# Side-chain changes in a minibinder against a DUF4157 protein

The target was a DUF4157 domain-containing protein from Rhodocyclales.

Target sequence: MDTELIAWLLAFASSVSGLQAQAPEDLPPIVRLTPADLRQQVCPERPAECVGIAAYFDIPHYRILIDARLDLSQPAYHSYLLHEFVHVLQFRRYGPGLFARCEDTLRHEALAYRVQNAYLRRQGVLLRVGAALAAIARCKAEDDSEDGDHDQLTVEPQAPRRYGLN

Starting binder sequence: MERSLIIQGFKIKVPEDVFKIAVKLVELVENGKYEDYKKELEEAIKKADEKGMKQLKVIVQNIKENLI

Here is the predicted structure of the unmutated complex.
């Protein structure tokens, strides 16, 4: 992993997000996993329910998990790492419960996607990630028990994983 | 009925038909069946466009962005 690239991406994340800067040496370890291992780590009970995960900030173990097949020499794939760097900065600001509430999750993911897409535009990459997902994701009203709507995505809060064993 | 998916920082509820498509796409990639994956992806996008299924379109697009 290129140390200069990491430092640049982290500084970019801080600048665009407005979150306080963090030294590159304080970043969580970056762990490359096979897609199957990545899903097993993120969704241990039902790995098949984890779809479309390229990177993940694993708060309980303070590490960034990435799909080992991502070619990090390409700007498009830098952007997935950059997305998780925003979550690291958010973790520093808000603590381990930053995804515990649905509305906080929507806000935090929207910021991470905004930073990611700003990087892609700066690099002249035509790829645009997560914007459509963030635009239709909604928190469910307390008394809404309807079946899923094809035009909206109802977001559920995610409890932090327990500390301790793997 | 609704099923849960975890997709790029969100845990979301989706209809059963959307869930089955999403899981199938991931299984094809994991098993190295990339030609079948491309075909299923194209059909899923076409279905989403023809039937106005915005959830399906967004989920399939996100899978494409993160697996290829």
């Amino acid at each position: 992993m290129d140390t200069e690239l990491i430092a640049w991406l982290l500084a970019f994340a801080s600048s665009v997000s407005g979150l306080q800067a963090q030294a590159p040496e304080d970043l969580p370890p970056i762990v490359r996993l096979t897609p199957a291992d990545l899903r097993q780590q993120v969704c241990p009970e039902r790995p098949a329910e984890c779809v479309g995960i390229a990177a993940y900030f694993d708060i309980p173990h303070y590490r960034i998990l990435i799909d080992a097949r991502l070619d990090l020499s390409q700007p498009a794939y830098h952007s997935y790492l950059l997305h998780e760097f925003v979550h690291v900065l958010q973790f520093r600001r808000y603590g381990p419960g930053l995804f515990a509430r649905c509305e906080d999750t929507l806000r935090h993911e929207a910021l991470a996607y905004r930073v990611q897409n700003a990087y892609l535009r700066r690099q002249g990459v035509l790829l645009r990630v997560g914007a459509a997902l963030a635009a239709i994701a909604r928190c469910k009203a307390e008394d809404d028990s309807e079946d899923g709507d094809h035009d909206q995505l109802t977001v559920e809060p995610q409890a932090p994983r327990r500390y301790g064993l793997n | 009925m609704e099923r849960s998916l975890i997709i790029q920082g969100f845990k979301i509820k989706v209809p059963e038909d959307v869930f089955k498509i999403a899981v199938k796409l991931v299984e094809l990639v994991e098993n190295g069946k990339y030609e079948d994956y491309k075909k299923e992806l194209e059909e899923a996008i076409k279905k989403a466009d023809e039937k106005g299924m915005k959830q399906l379109k967004v989920i399939v697009q996100n899978i494409k962005e993160n697996l290829i």

All structures and binding outcomes described here were predicted by computation, and none was measured experimentally.

1. The candidate I6F/F10I ranked better than the starting design and became the parent. In the binder's first strand, Ile6 had touched target Cys43 and Cys50. Phe6 kept these contacts and the backbone hydrogen bonds to target Glu49 and Val51, while also reaching Val42, Ile53 and Tyr56, which suggested that the ring filled a hydrophobic site more completely. In the second strand, Ile10 retained target Leu106, Leu133 and Val155 but gave up Thr105 and Glu109. This comparison alone could not apportion the gain.

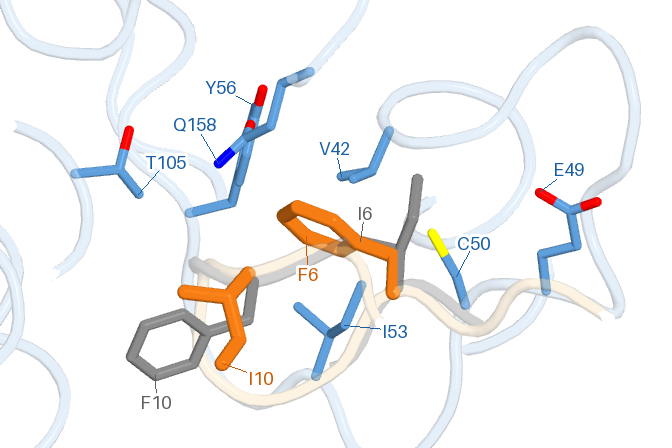
The I6F/F10I changes with target Val42, Glu49, Cys50, Ile53, Tyr56 and Thr105, showing old side chains in gray, new ones in orange and target residues in blue. In every panel, a dashed line is a polar contact in that particular model; the discussion ignores those that don't recur across predictions.

2. I68M left predicted affinity about the same, and the parent was kept. The binder's terminal Ile68 had rested against target Arg69 and Leu70, whereas the more flexible methionine found no lasting partner. A new contact between binder Leu67 and target Gly52 may have compensated.

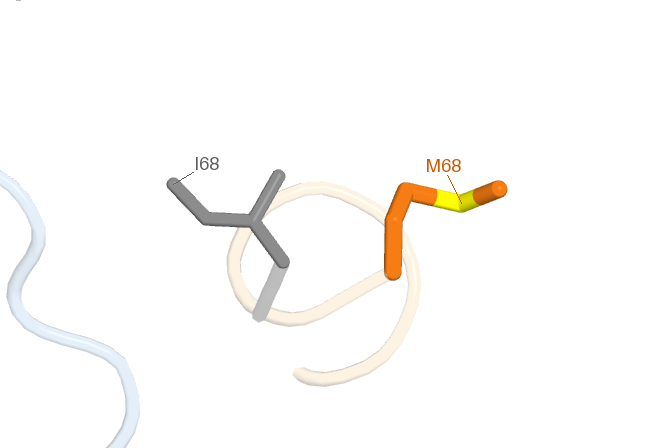
The I68M change, with the old binder overlaid on the new pose and no target residue near enough to be drawn.

3. I7W was disfavored by the calculation. Ile7, in the binder's first strand, had lain against target Val51; with tryptophan there, the binder could not be placed reliably. The indole may have been too bulky, although no dependable contacts were available to confirm this.

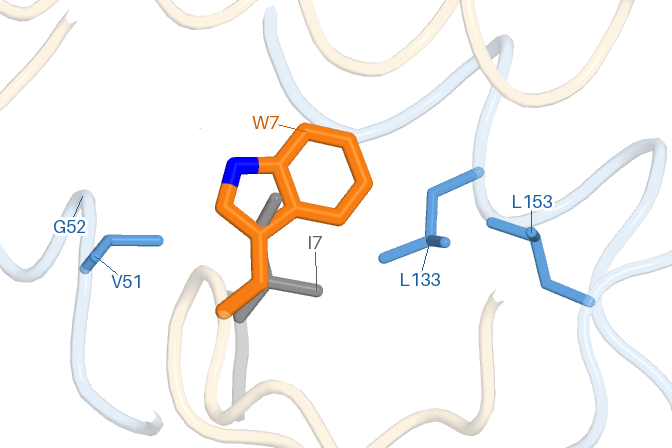
The I7W change with target Val51, Gly52, Leu133 and Leu153.

4. E65D ranked level with the parent and was not adopted. Shortening this acidic side chain in the binder's third helix moved its contact from target Val129 to Leu127. The hydrogen bond to target Tyr80 survived, plausibly because it came from the binder's backbone.

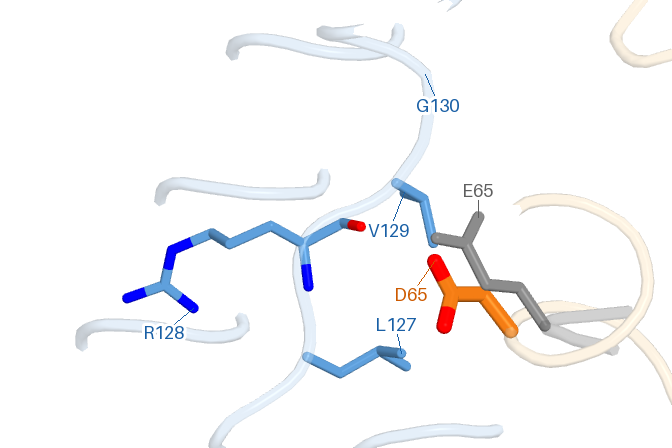
The E65D change beside target Leu127, Arg128, Val129 and Gly130.

5. V58A was computed to be favorable and was carried forward. In the third helix, Val58 had contacted target Ala132, Leu133 and Ile136, and alanine kept all but Leu133. Binder Gln61 now met target Ala132, and hydrogen bonds appeared from binder Glu65 to the target's Gly130 backbone and from the binder's Val29 backbone to target Arg69. Some contacts were lost, including that of binder Ile63 with target Val51, but the smaller side chain seemingly let the helix settle more comfortably.

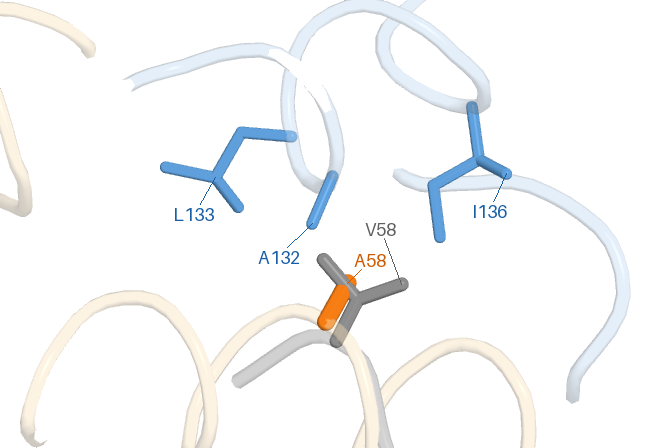
The V58A change facing target Ala132, Leu133 and Ile136.

6. With V14T, predicted affinity was far lower. Val14, in the second strand, had only grazed target Leu153, yet the candidate had no dependable binding orientation. So slight a contact did not explain the loss. Threonine puts a hydroxyl in place of a methyl group, which may have disturbed the binder's own hydrophobic packing.

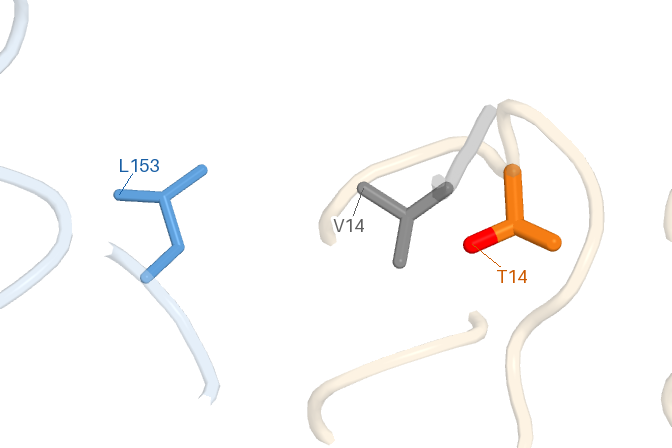
The V14T change near target Leu153.

7. N66V ranked worse than the parent. Asn66, in the binder's terminal loop, had made marginal contact with target Gly52, Ala54 and Tyr80. Valine sat against Gly52 and Ala54, and its backbone hydrogen-bonded to Tyr80, but the bond from binder Val29 to target Arg69 disappeared. The closer local contacts offered no clear reason for the decline.

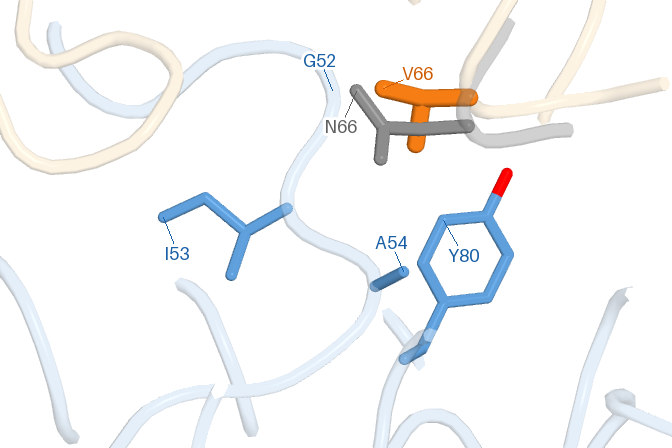
The N66V change with target Gly52, Ile53, Ala54 and Tyr80.

8. L5V/K54Q was expected to reduce affinity. In the first strand, the shorter Val5 kept target Val51 but no longer reached Glu49. In the third helix, Gln54 still touched target Asp151 but lacked lysine's complementary charge. Either change could have been responsible, and gains elsewhere, such as binder Ile10 meeting target Glu109, apparently did not compensate.

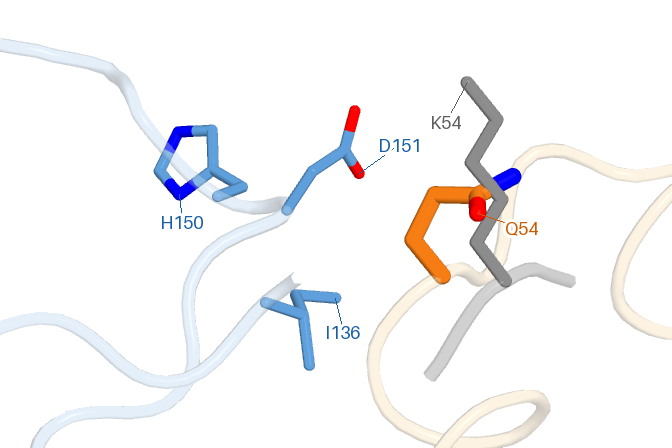
The K54Q change with target Ile136, His150 and Asp151.

9. L67Y was computed to be roughly neutral and was set aside. This terminal-loop residue exchanged glancing contacts with target Arg69 and Tyr80 for an equally light one with Val51. Binder Lys11 gained a salt bridge to target Glu49, perhaps balancing losses that included the backbone hydrogen bond between binder Phe6 and target Val51.

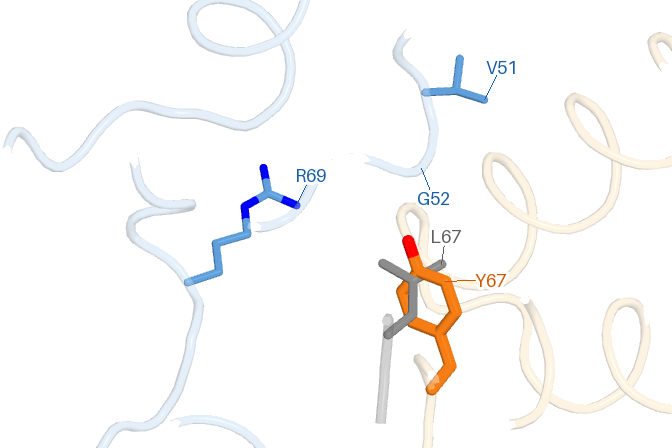
The L67Y change near target Val51, Gly52 and Arg69.

10. The calculation disfavored Q55L. From the third helix, Gln55 had hydrogen-bonded to the target backbone at Asp149 and Gln152 while lying against His150 and Leu153. Leucine, whose side chain cannot form such bonds, merely brushed target Ile136. The binder shifted, and its Lys13 lost backbone pairing with target Thr154, suggesting that the amide had helped position it along this target loop.

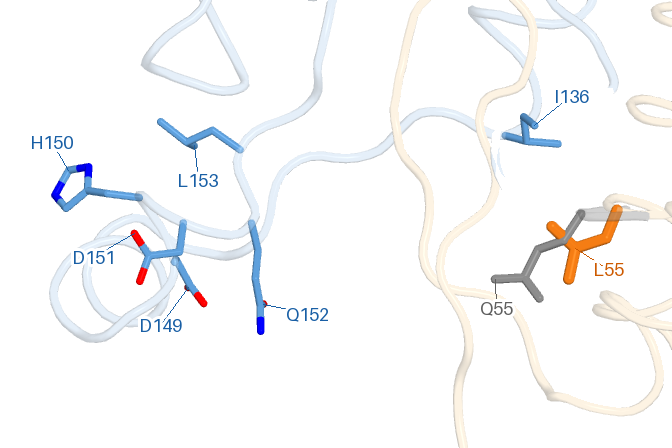
The Q55L change with target Ile136 and the loop from Asp149 to Leu153.

11. F6Y/Q55E ranked far worse, and no trustworthy placement emerged. Tyrosine added a hydroxyl to a ring that had sat among largely nonpolar target residues, including Val42 and Ile53. Glutamate removed the side-chain hydrogen-bond donor at binder position 55 and introduced negative charge near target Asp149 and Asp151. Both were plausible liabilities, but their effects could not be separated.

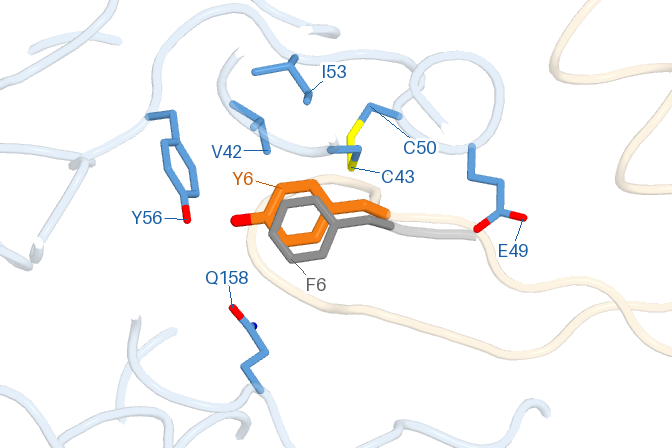
The F6Y change among target Val42, Cys43, Cys50, Ile53 and Tyr56.

12. Predicted affinity was lower for K11N/N62D. In the second strand, Asn11 preserved backbone pairing with target Glu156 but lost lysine's packing against it. In the third helix, Asp62 remained against target Leu133, placing a charge beside a hydrophobic side chain. Either cost may have outweighed a new salt bridge between binder Lys54 and target Asp151.

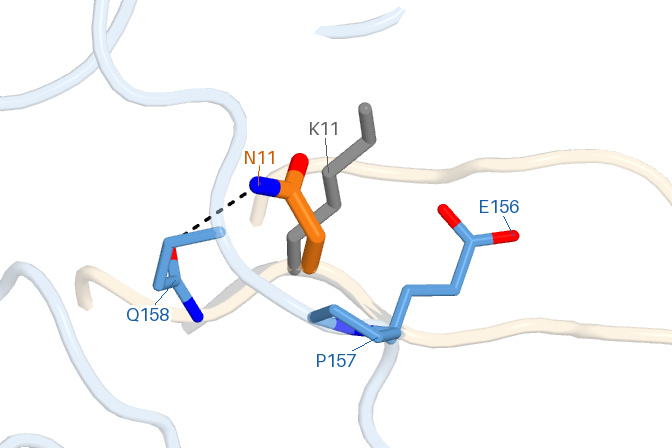
The K11N change alongside target Glu156, Pro157 and Gln158.

13. F6I, a return to the starting residue, was computed to be strongly unfavorable. Phe6 had spanned target Val42, Cys43, Cys50, Ile53 and Tyr56, and without the ring the binder's position became uncertain. This single change showed that phenylalanine mattered in the current parent, and it suggested that I6F had contributed to the first candidate's gain.

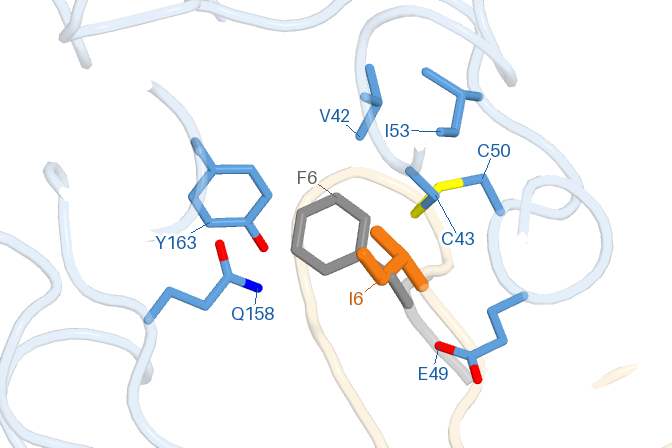
The F6I change with target Val42, Cys43, Glu49, Cys50 and Ile53.

14. A58E was expected to reduce affinity greatly. Ala58 had faced target Ala132 and Ile136, and the glutamate candidate yielded no reliable complex. A long, charged side chain would be costly to bury on that nonpolar surface. Together with V58A, this pointed to a preference for a small, uncharged residue.

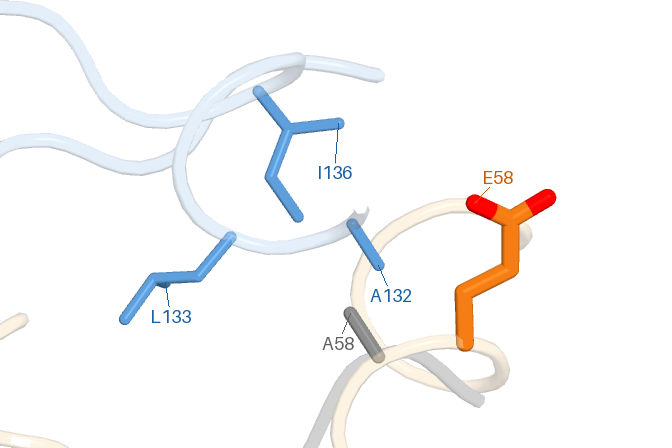
The A58E change facing target Ala132, Leu133 and Ile136.

15. V29R ranked far better and became the new parent. In the first helix, the backbone of Val29 had hydrogen-bonded to target Arg69, whereas Arg29 made no persistent target contact. Elsewhere, binder Lys54 gained a salt bridge to target Asp151, binder Asn66 a hydrogen bond to target Tyr80, and binder Leu67 a contact with target Ala76. Other contacts lapsed, including that of binder Ala58 with target Ala132. The benefit was presumably indirect, since arginine's own contacts could not explain it.

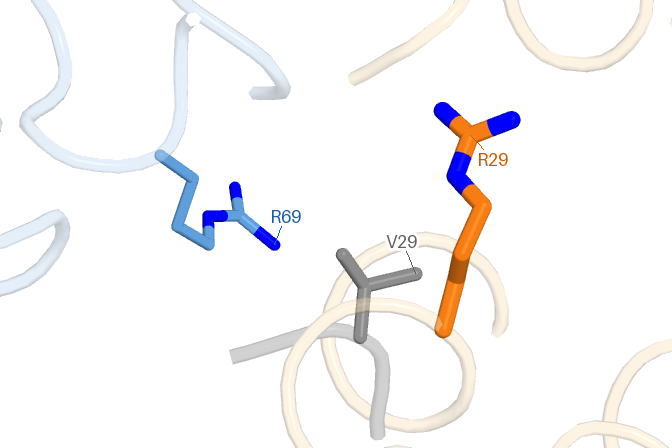
The V29R change near target Arg69.

16. K11R/I68R was computed to be unfavorable. Arg11 kept the second strand's contacts with target Glu156 and added a salt bridge to Glu49. The terminal Arg68 formed a salt bridge with target Asp67, but it also brought positive charge close to target Arg69, against which isoleucine had rested. Repulsion may have offset the new ion pairs, although neither change was examined alone.

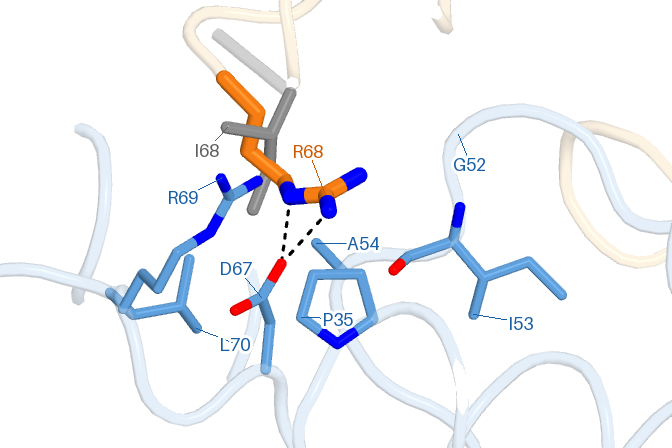
The I68R change with target Ala54, Asp67, Arg69 and Leu70.

17. V23L made no appreciable difference to predicted affinity, so the parent stood. In the first helix, Val23 had only skimmed target Ala48 and Val51, and leucine lightly touched Ala48 alone. The position appeared too peripheral for this conservative change to matter.

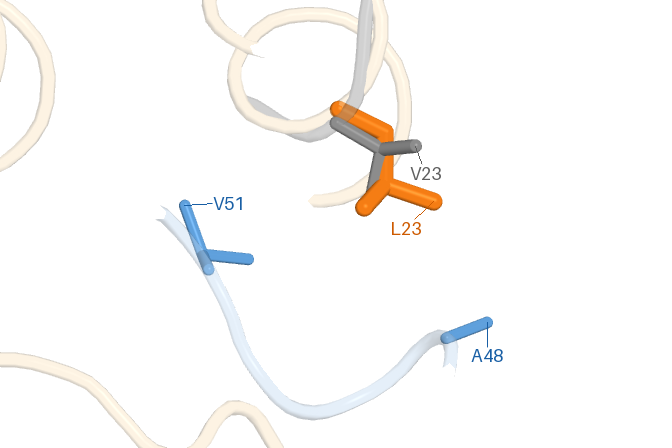
The V23L change beside target Ala48 and Val51.

18. Q61F ranked about the same as the parent and was not retained. Glutamine and phenylalanine at this third-helix position each made only faint contact with target Ala132, so the ring apparently found no additional surface to cover.

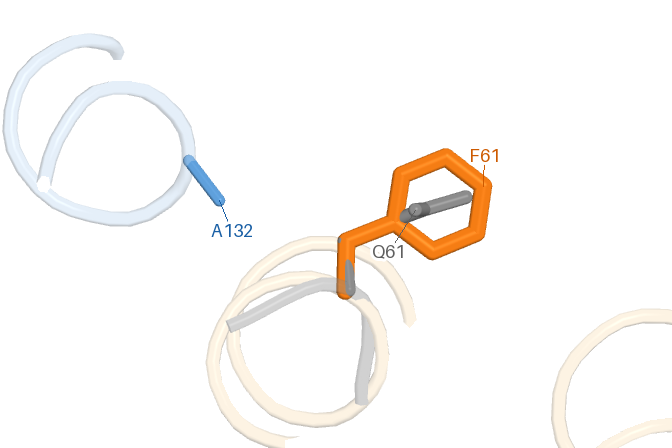
The Q61F change near target Ala132.

19. I59F/Q61G was heavily disfavored by the calculation. In the third helix, Ile59 had contacted target Leu153, whereas Phe59 met Val51 instead, and Gly61 had no steady partner. Binder Leu5 lost its contact with target Val51, and binder Phe6 lost both its packing against target Val42 and its backbone bond to Val51. The larger ring may have crowded the first strand, glycine may have weakened the helix, or both.

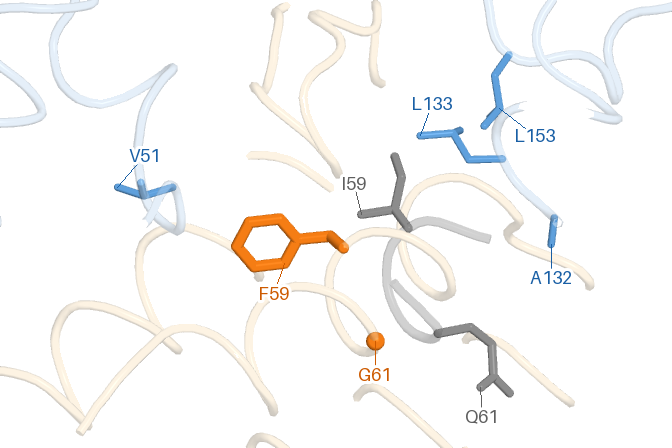
The I59F/Q61G changes with target Val51, Ala132, Leu133 and Leu153.

The best design overall was candidate 15, carrying I6F/F10I/V29R/V58A. It ranked far better than the starting binder, and its interface was predicted with confidence.

Final binder sequence: MERSLFIQGIKIKVPEDVFKIAVKLVELRENGKYEDYKKELEEAIKKADEKGMKQLKAIVQNIKENLI

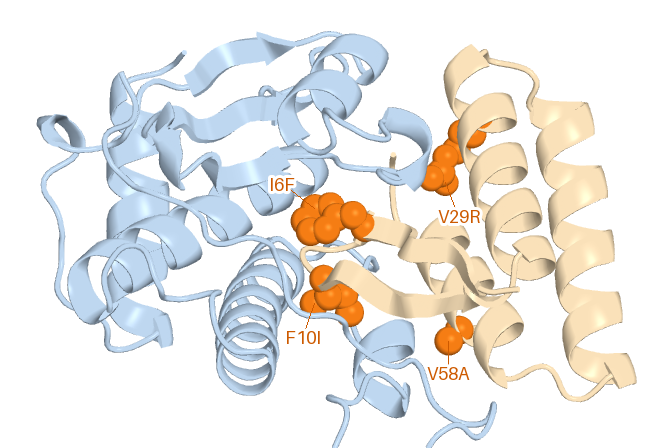
The whole final complex, with the target in pale blue, the binder in pale orange and side chains that differ from the start as orange spheres.

Against this target, the predictions favored a binder whose strands paired with two target loops: binder Phe6 with the backbone of Glu49 and Val51, and binder Lys11 and Lys13 with that of Glu156 and Thr154. The clearest side-chain preference was for phenylalanine at position 6, in the site lined by target Val42, Cys43, Cys50, Ile53 and Tyr56. In the binder's third helix, they favored glutamine at 55, able to hydrogen-bond to the target backbone, and a small nonpolar residue at 58, opposite target Ile136. The best design also had aliphatic residues at 10, 12 and 59 covering target Leu153 and Val155, and lysine at 54 beside target Asp151, although their individual contributions were not isolated. Arginine at binder position 29 was strongly favored without an evident direct partner.

The predictions argued against tryptophan at binder position 7, threonine at 14, leucine at 55, glutamate at 58 and valine at 66. Paired changes cast less certain doubt on a ring hydroxyl at 6, acids at 55 and 62, an aromatic ring at 59, glycine at 61 and positive charge at 68. The single changes at 23, 61, 65, 67 and 68 were tolerated without benefit, and an added salt bridge did not by itself ensure higher predicted affinity.